Researcher: The target is a single-stranded DNA-binding protein from Rhodocyclales, possibly just one domain of it: MSAVQPIPSQSPQTTIKPGQVLVVGRCVSAKRQGQLYVHLIVMPAPDPYSSPATVEVLAKTRQADSEQDVRLLCRLGGYRRSYKSVDRETGEVRNVQTADNKLFLLED

The starting binder is a nanobody, numbered sequentially along its chain: EVQLVESGGGLVQAGGSLRLSCAASGSIARALAMGWYRQAPGKQRVVVASIIASIYTEYSNSVKGRFTISRDNAKNTVYLQMNSLKPEDTAVYYCWLTDEGNNSYWGQGTQVTVSS

Folding the sequences together gives this model.
């Protein structure tokens, strides 16, 4: 039998709004942290000229187990973070600014 | 390392059909992405169709409804069924695949020529 499980001719189109990210990839792990599940998702590079990404997706319920492929529409959120860093040699204190970006599964 | 070999290209009249095949030297079952690009003379290589994470397919607007990407994991082969071919589909078609480690590979290409 030469039966091929064809991929549907086209996946449903999702309209992406500002601040949203469609995450399509493979779940590496899903672990509970507090009231949320944190999913580590490897997103493949879309072409050989692009870099791949690995992202965390936060959701109220487990969306996948390890090795499962997922399609998750997320909201990009997070906050700016700063912390103090001290030079061990001089004792000089610096404020370090960074962004703590988060992807949250869109839920109603 | 994965080697990709395309076949099935050729000369066809407008309105006709062709099926391209891309044989992989190893398993494609766990590939993170695979697809087809094409390059017309004097133009950049552009995406035609892709399968992402085995669950998501996407087509360029110019081929939607006419082309279908598919795969056969048992044969380690990716296909592109091209129907209702037009002269503007004339190009070298390249197979592309990304493995589990996000390493990307190209085939050497197969020529498709659509006569008016």
């Amino acid at each position: 039998m030469s039966a091929v499980q064809p991929i549907p001719s086209q996946s449903p189109q999702t309209t992406i709004k500002p601040g949203q990210v469609l995450v399509v990839g493979r779940c590496v792990s899903a672990k509970r942290q507090g009231q949320l599940y944190v999913h580590l998702i490897v997103m493949p590079a879309p072409d050989p000229y692009s870099s791949p990404a690995t992202v965390e997706v936060l959701a109220k319920t487990r969306q996948a187990d390890s090795e499962q492929d997922v399609r998750l529409l997320c909201r990009l959120g997070g906050y700016r973070r700063s912390y103090k860093s001290v030079d061990r040699e001089t004792g000089e204190v610096r404020n370090v600014q960074t962004a703590d970006n988060k992807l949250f599964l869109l839920e109603d | 390392e994965v080697q990709l070999v395309e076949s099935g290209g050729g000369l066809v009249q407008a309105g006709g059909s062709l099926r391209l095949s891309c044989a992989a030297s190893g398993s494609i079952a766990r590939a993170l992405a695979m697809g087809w690009y094409r390059q017309a003379p004097g133009k950049q290589r552009v995406v035609v169709a892709s399968i992402i994470a085995s669950i998501y397919t996407e087509y360029s607007n110019s081929v939607k409804g006419r082309f279908t990407i598919s795969r056969d994991n048992a044969k380690n082969t990716v296909y592109l069924q091209m129907n209702s071919l037009k002269p503007e589909d004339t190009a070298v078609y390249y197979c592309w695949l990304t493995d589990e480690g996000n390493n990307s590979y190209w085939g050497q290409g197969t020529q498709v020529t659509v006569s008016s």

Where do they meet?

Modeller: The nanobody's CDR2 lies against the target's N-terminal stretch, around I7 to S11, and strand residues including V24 and D69. CDR1 reaches target R26 and E67, while CDR3 and nearby framework meet the proline-rich loop from P44 to P52. All structures and effects here come from prediction, and real binding may differ. Each mutant is compared with the template, the best design so far.

Researcher: Binder Y56, in CDR2, rests on target S11, L22 and V24. What does Y56->N do?

Modeller: Predicted affinity holds steady, so the template stays. Asparagine keeps only V24 of those contacts but hydrogen-bonds to target R71, which may offset the lost packing.

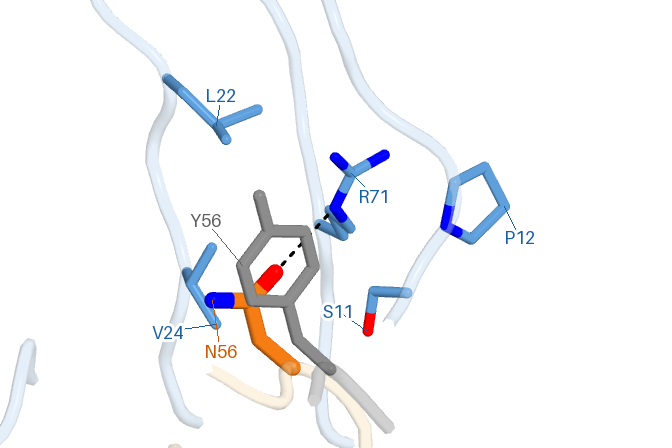
Y56->N near target S11, L22, V24 and R71, with the old side chain gray, the new one orange and target residues blue. In every panel, a dashed line is a polar contact in that particular model; the text goes by what most predictions agree on, which may be fewer bonds.

Researcher: Binder S104, in CDR3, sits against target P48. How about S104->D?

Modeller: That is predicted to destabilize the complex severely, leaving no reliable pose. A plausible cause is the negative charge placed near target D47.

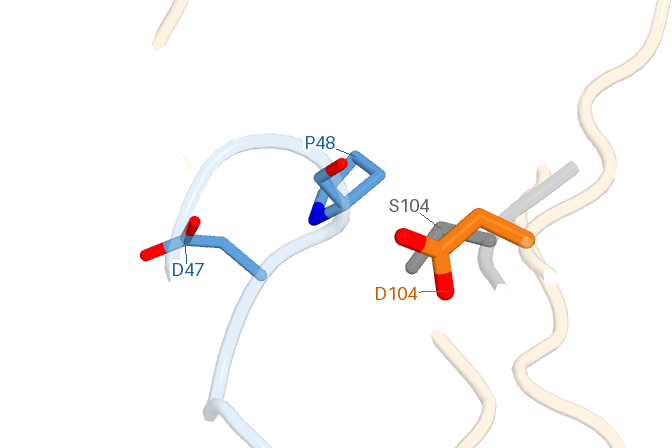
S104->D beside target D47 and P48.

Researcher: And Y59->N + S104->V? Binder Y59, in CDR2, touches target S9 and Q10 and hydrogen-bonds to the S9 backbone.

Modeller: Computed binding hardly moves, and neither edit is kept. N59 has no lasting target contact, while V104 still meets P48. The tyrosine may be dispensable, though valine could be masking a loss.

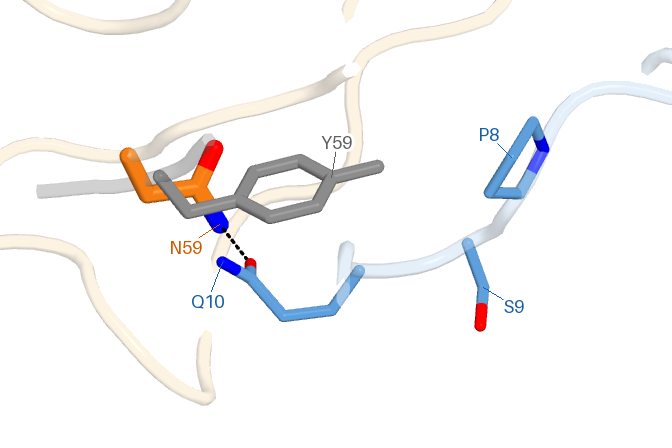
Y59->N beside target P8, S9 and Q10.

Researcher: What if that tyrosine on target S9 and Q10 gets bigger, with Y59->W?

Modeller: The mutant is predicted to bind about as well as the template. Tryptophan gives up those contacts and only grazes target I7, again suggesting that position 59 contributes little.

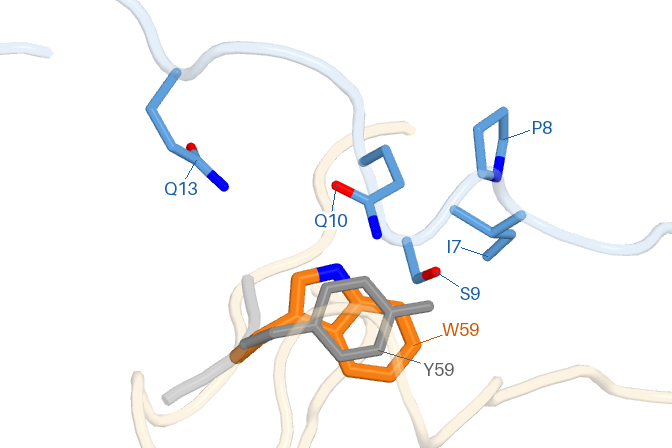
Y59->W near target I7, S9 and Q10.

Researcher: Binder A53, in CDR2, lies on target G25 and D69, and N102, in CDR3, on target P52. What about A53->K + N102->R?

Modeller: Predicted affinity falls steeply, and no dependable pose emerges. Two long, charged side chains may not fit where small ones sat, but either could be responsible.

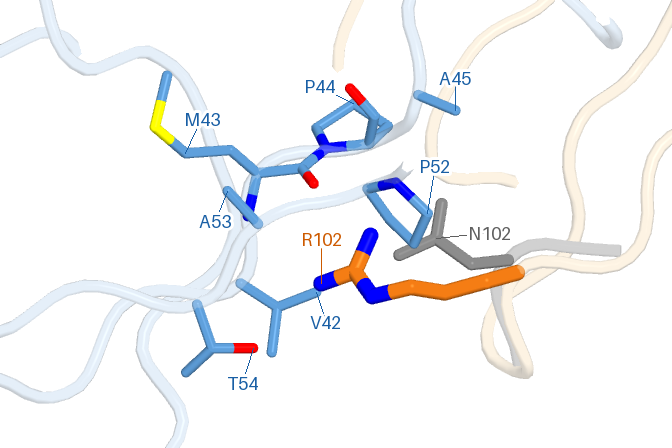
N102->R laid onto the template's pose, near target V42, M43 and P52.

Researcher: Binder R30, in CDR1, forms a salt bridge with target E67 and a backbone hydrogen bond to R26, whose like charge is close. What does R30->S + Y59->N give?

Modeller: Computed binding goes down, so the template stands. S30 keeps the backbone bond but loses the salt bridge, and N59 again lets go of the target. Since N59 is tolerated alongside V104, the salt bridge is the likelier cause, although R30->S is not isolated.

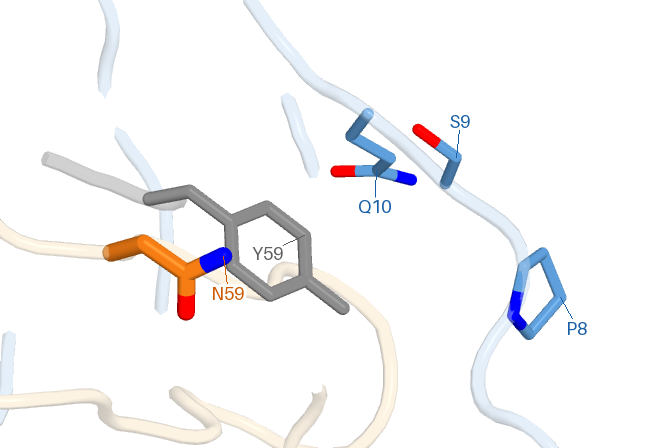
Y59->N with target P8, S9 and Q10.

Researcher: Binder I51, in CDR2, contacts target I7. What happens with I51->V?

Modeller: It is predicted to stabilize the complex and becomes the template. Valine still touches I7, and binder framework I69 now joins it. Binder Y59 trades its target S9 contacts for a backbone hydrogen bond to Q10. Removing one carbon probably lets the target's N-terminal stretch settle more comfortably.

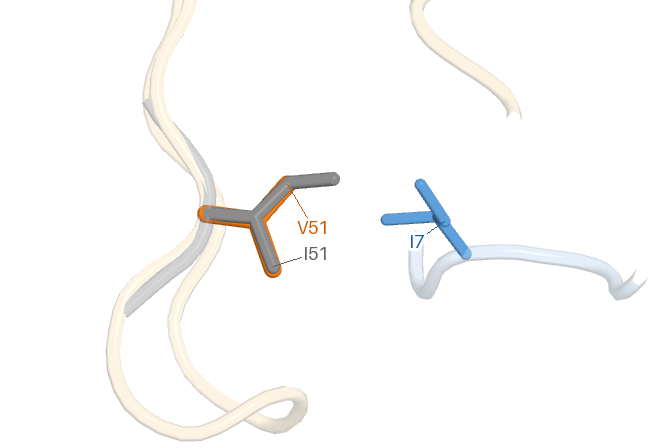
I51->V against target I7.

Researcher: In this template, binder Y56 covers target S11, L22, V24 and R71. How does Y56->E fare?

Modeller: It is predicted to bind much worse. Glutamate forms a salt bridge with target R71, but the packing disappears, as does a bond between the backbones of binder T57 and target S11. Neutral asparagine is tolerated here, so the likely problem is a charge beside the hydrophobic L22 and V24.

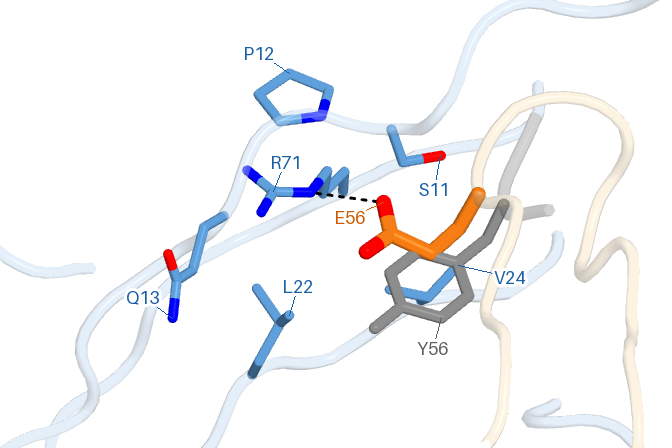
Y56->E among target S11, L22, V24 and R71.

Researcher: And Y56->H, against those same four target residues?

Modeller: Predicted affinity is essentially unchanged, and tyrosine stays. Histidine touches S11 and V24 and hydrogen-bonds to target R71. Like asparagine, it seems to engage that arginine without the cost of a negative charge.

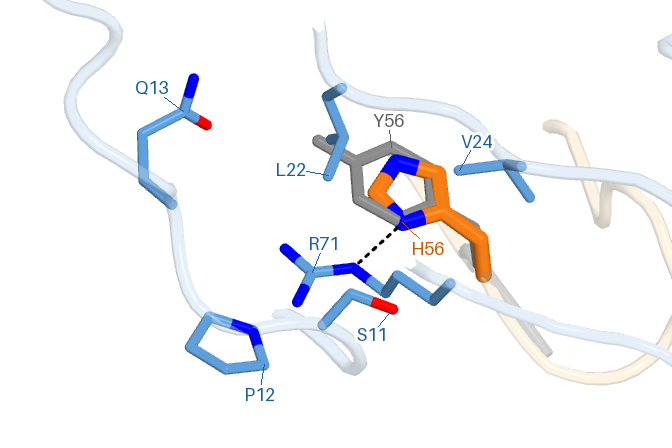
Y56->H among target S11, L22, V24 and R71.

Researcher: Binder A33, in CDR1, just brushes target P44, and E100, in CDR3, is near the like-charged target E67. What about A33->S + E100->R?

Modeller: The pair is predicted to destabilize the complex and is dropped. S33 hydrogen-bonds to the target A45 backbone. R100 gains a salt bridge with E67 but lies near target R26, so it may exchange one repulsion for another. The two effects cannot be separated.

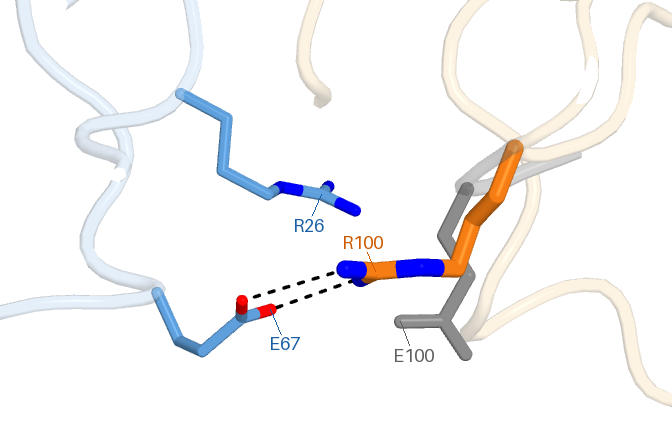
E100->R near target R26 and E67.

Researcher: Binder I52, in CDR2, touches target V24 and P44, while S104 now has no persistent contact. What does I52->F + S104->A do?

Modeller: Computed binding goes up, and both edits enter the template. F52 lies against target P44 and P46, A104 meets P48, and binder E100 gains a salt bridge with target R26. Aromatic rings and small nonpolar groups both pack well on proline, so either edit could be helping.

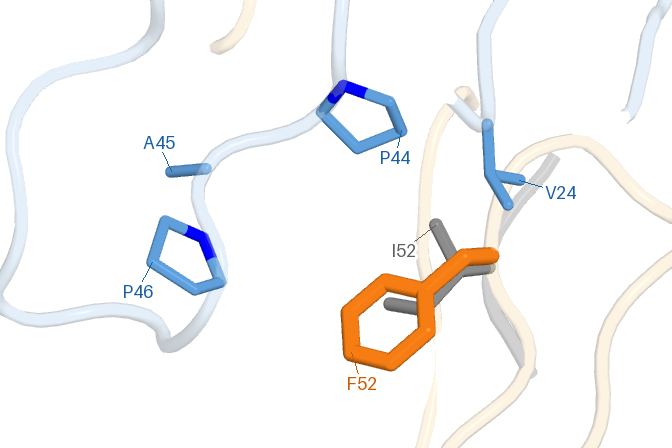
I52->F beside target V24, P44 and P46.

Researcher: Binder Y56 still contacts target S11, L22, V24 and R71. What does Y56->E do in this background?

Modeller: Predicted affinity falls, though less sharply than before. E56 retains V24 and pairs with target R71, but binder T57 loses backbone hydrogen bonding to target S11. Again the salt bridge apparently cannot pay for the disruption.

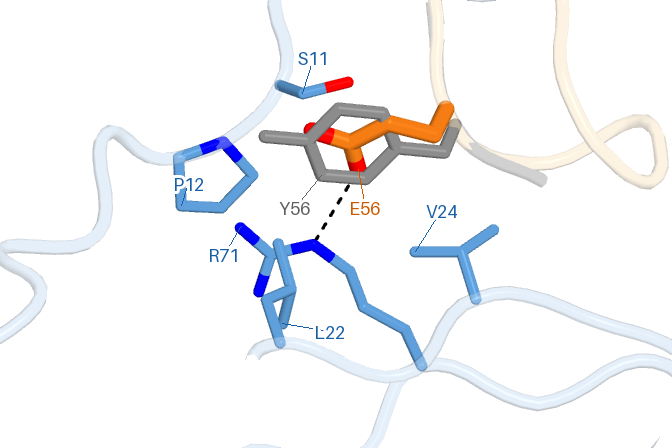
Y56->E near target S11, L22, V24 and R71.

Researcher: Binder E58, in CDR2, makes only glancing contact with target Q10. What about E58->L?

Modeller: Computed binding stays level, and the edit is not kept. Leucine is just as distant from Q10, so this position probably has little surface to work with.

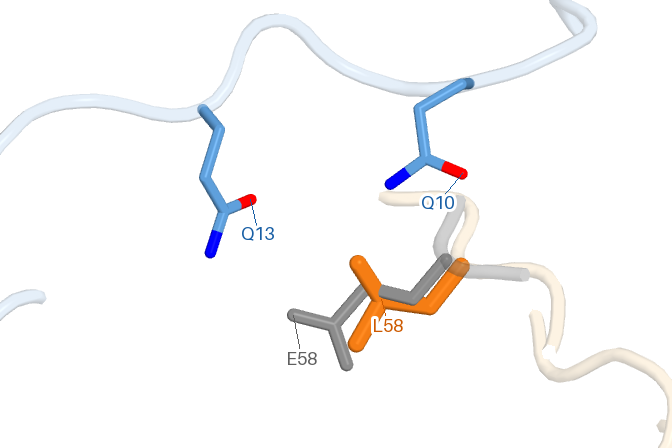
E58->L near target Q10 and Q13.

Researcher: Binder F52 lies on target P44 and P46, and Y59 on S9 and Q10. How does F52->G + Y59->S turn out?

Modeller: The mutant is predicted to bind far worse, with no trustworthy pose. Position 59 tolerates other replacements, so suspicion falls on glycine, which removes the ring from the prolines and may loosen CDR2. The pair does not prove that.

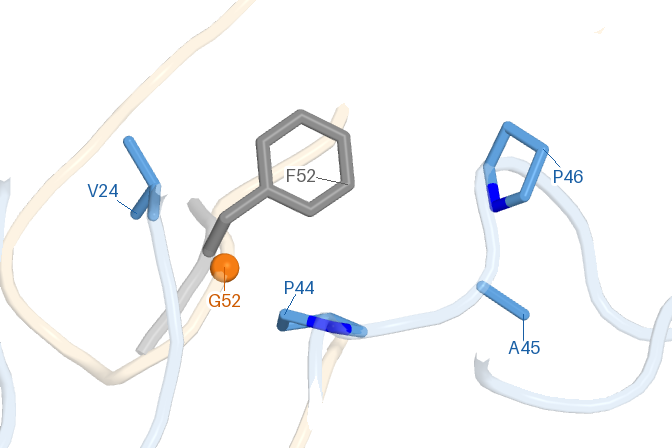
F52->G beside target V24, P44 and P46.

Researcher: What about L32->I + A53->F? Binder L32, in CDR1, contacts target R26 and P44, and A53 sits on G25 and D69.

Modeller: Computed binding drops sharply, and the pose becomes uncertain. Phenylalanine may be too large for the space over G25, as lysine may be, but isoleucine's different branching could also disturb CDR1.

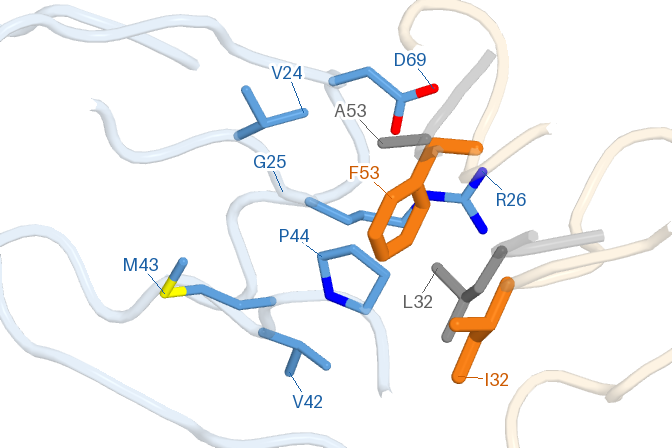
L32->I + A53->F around target G25, R26, P44 and D69.

Researcher: And A53->V + G101->Y? Binder A53 is still on target G25 and D69, and G101, in CDR3, has no regular target contact.

Modeller: Predicted affinity rises, making this the template. V53 keeps both contacts, and binder S54 adds a backbone hydrogen bond to target D69, although binder E100 loses its salt bridge. Valine may fill the space more snugly. Y101 makes no lasting contact, but could influence the loop's shape, so neither edit gets sole credit.

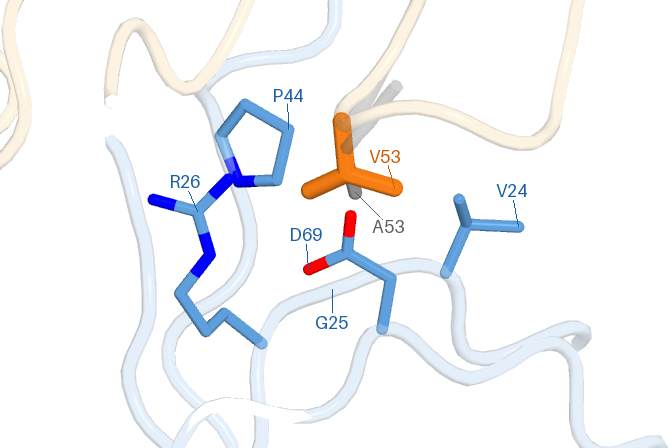
A53->V near target V24, G25 and D69.

Researcher: Binder V51 touches target I7, while N102 rests on P52 and now hydrogen-bonds to the target M43 backbone. What does V51->T + N102->L do?

Modeller: It is predicted to bind worse, and the template is retained. T51 still meets I7, but brings a hydroxyl to a hydrophobic contact. L102 touches target V42 and P52 but cannot make the side-chain hydrogen bond, and binder F52 slips off target P44. Either edit could account for the loss.

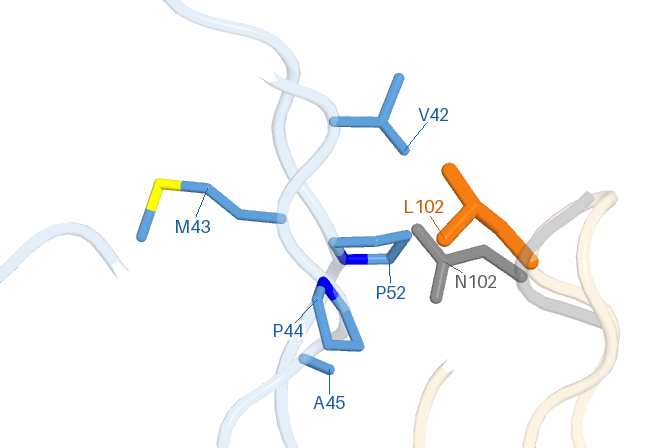
N102->L near target V42, M43 and P52.

Researcher: Which design comes out best overall?

Modeller: The one carrying I51->V + I52->F + A53->V + G101->Y + S104->A. It is predicted to bind far better than the start, with moderate confidence in the modelled interface: EVQLVESGGGLVQAGGSLRLSCAASGSIARALAMGWYRQAPGKQRVVVASVFVSIYTEYSNSVKGRFTISRDNAKNTVYLQMNSLKPEDTAVYYCWLTDEYNNAYWGQGTQVTVSS

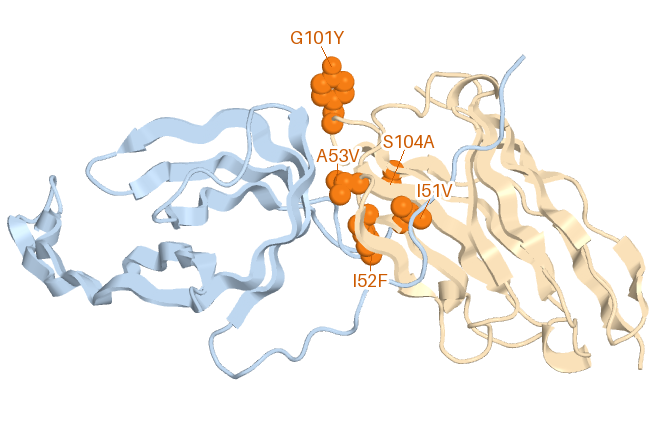
The final complex, with the target pale blue, the binder pale orange and side chains that differ from the start as orange spheres.

Researcher: So what does this target want from a binder?

Modeller: The predictions favor close, mostly nonpolar packing from CDR2. That means valine at binder 51 against target I7, the only gain traced to a single edit, with an aromatic ring at 52 on P44 and P46 and a compact residue at 53 over G25. Binder 56 suits a neutral side chain, with tyrosine, histidine and asparagine all acceptable.

The best design also keeps binder S54 bonded to target D69, T57 to S11, R30 to E67 and N102 to the M43 backbone, with binder W96 and W106 on target P48. Binder 58 and 59 appear forgiving.

The clearest things to avoid are glutamate at binder 56 and aspartate at 104. Paired edits also caution against long or bulky residues at 53, glycine at 52 and giving up R30. A new salt bridge alone is no assurance of better predicted binding here.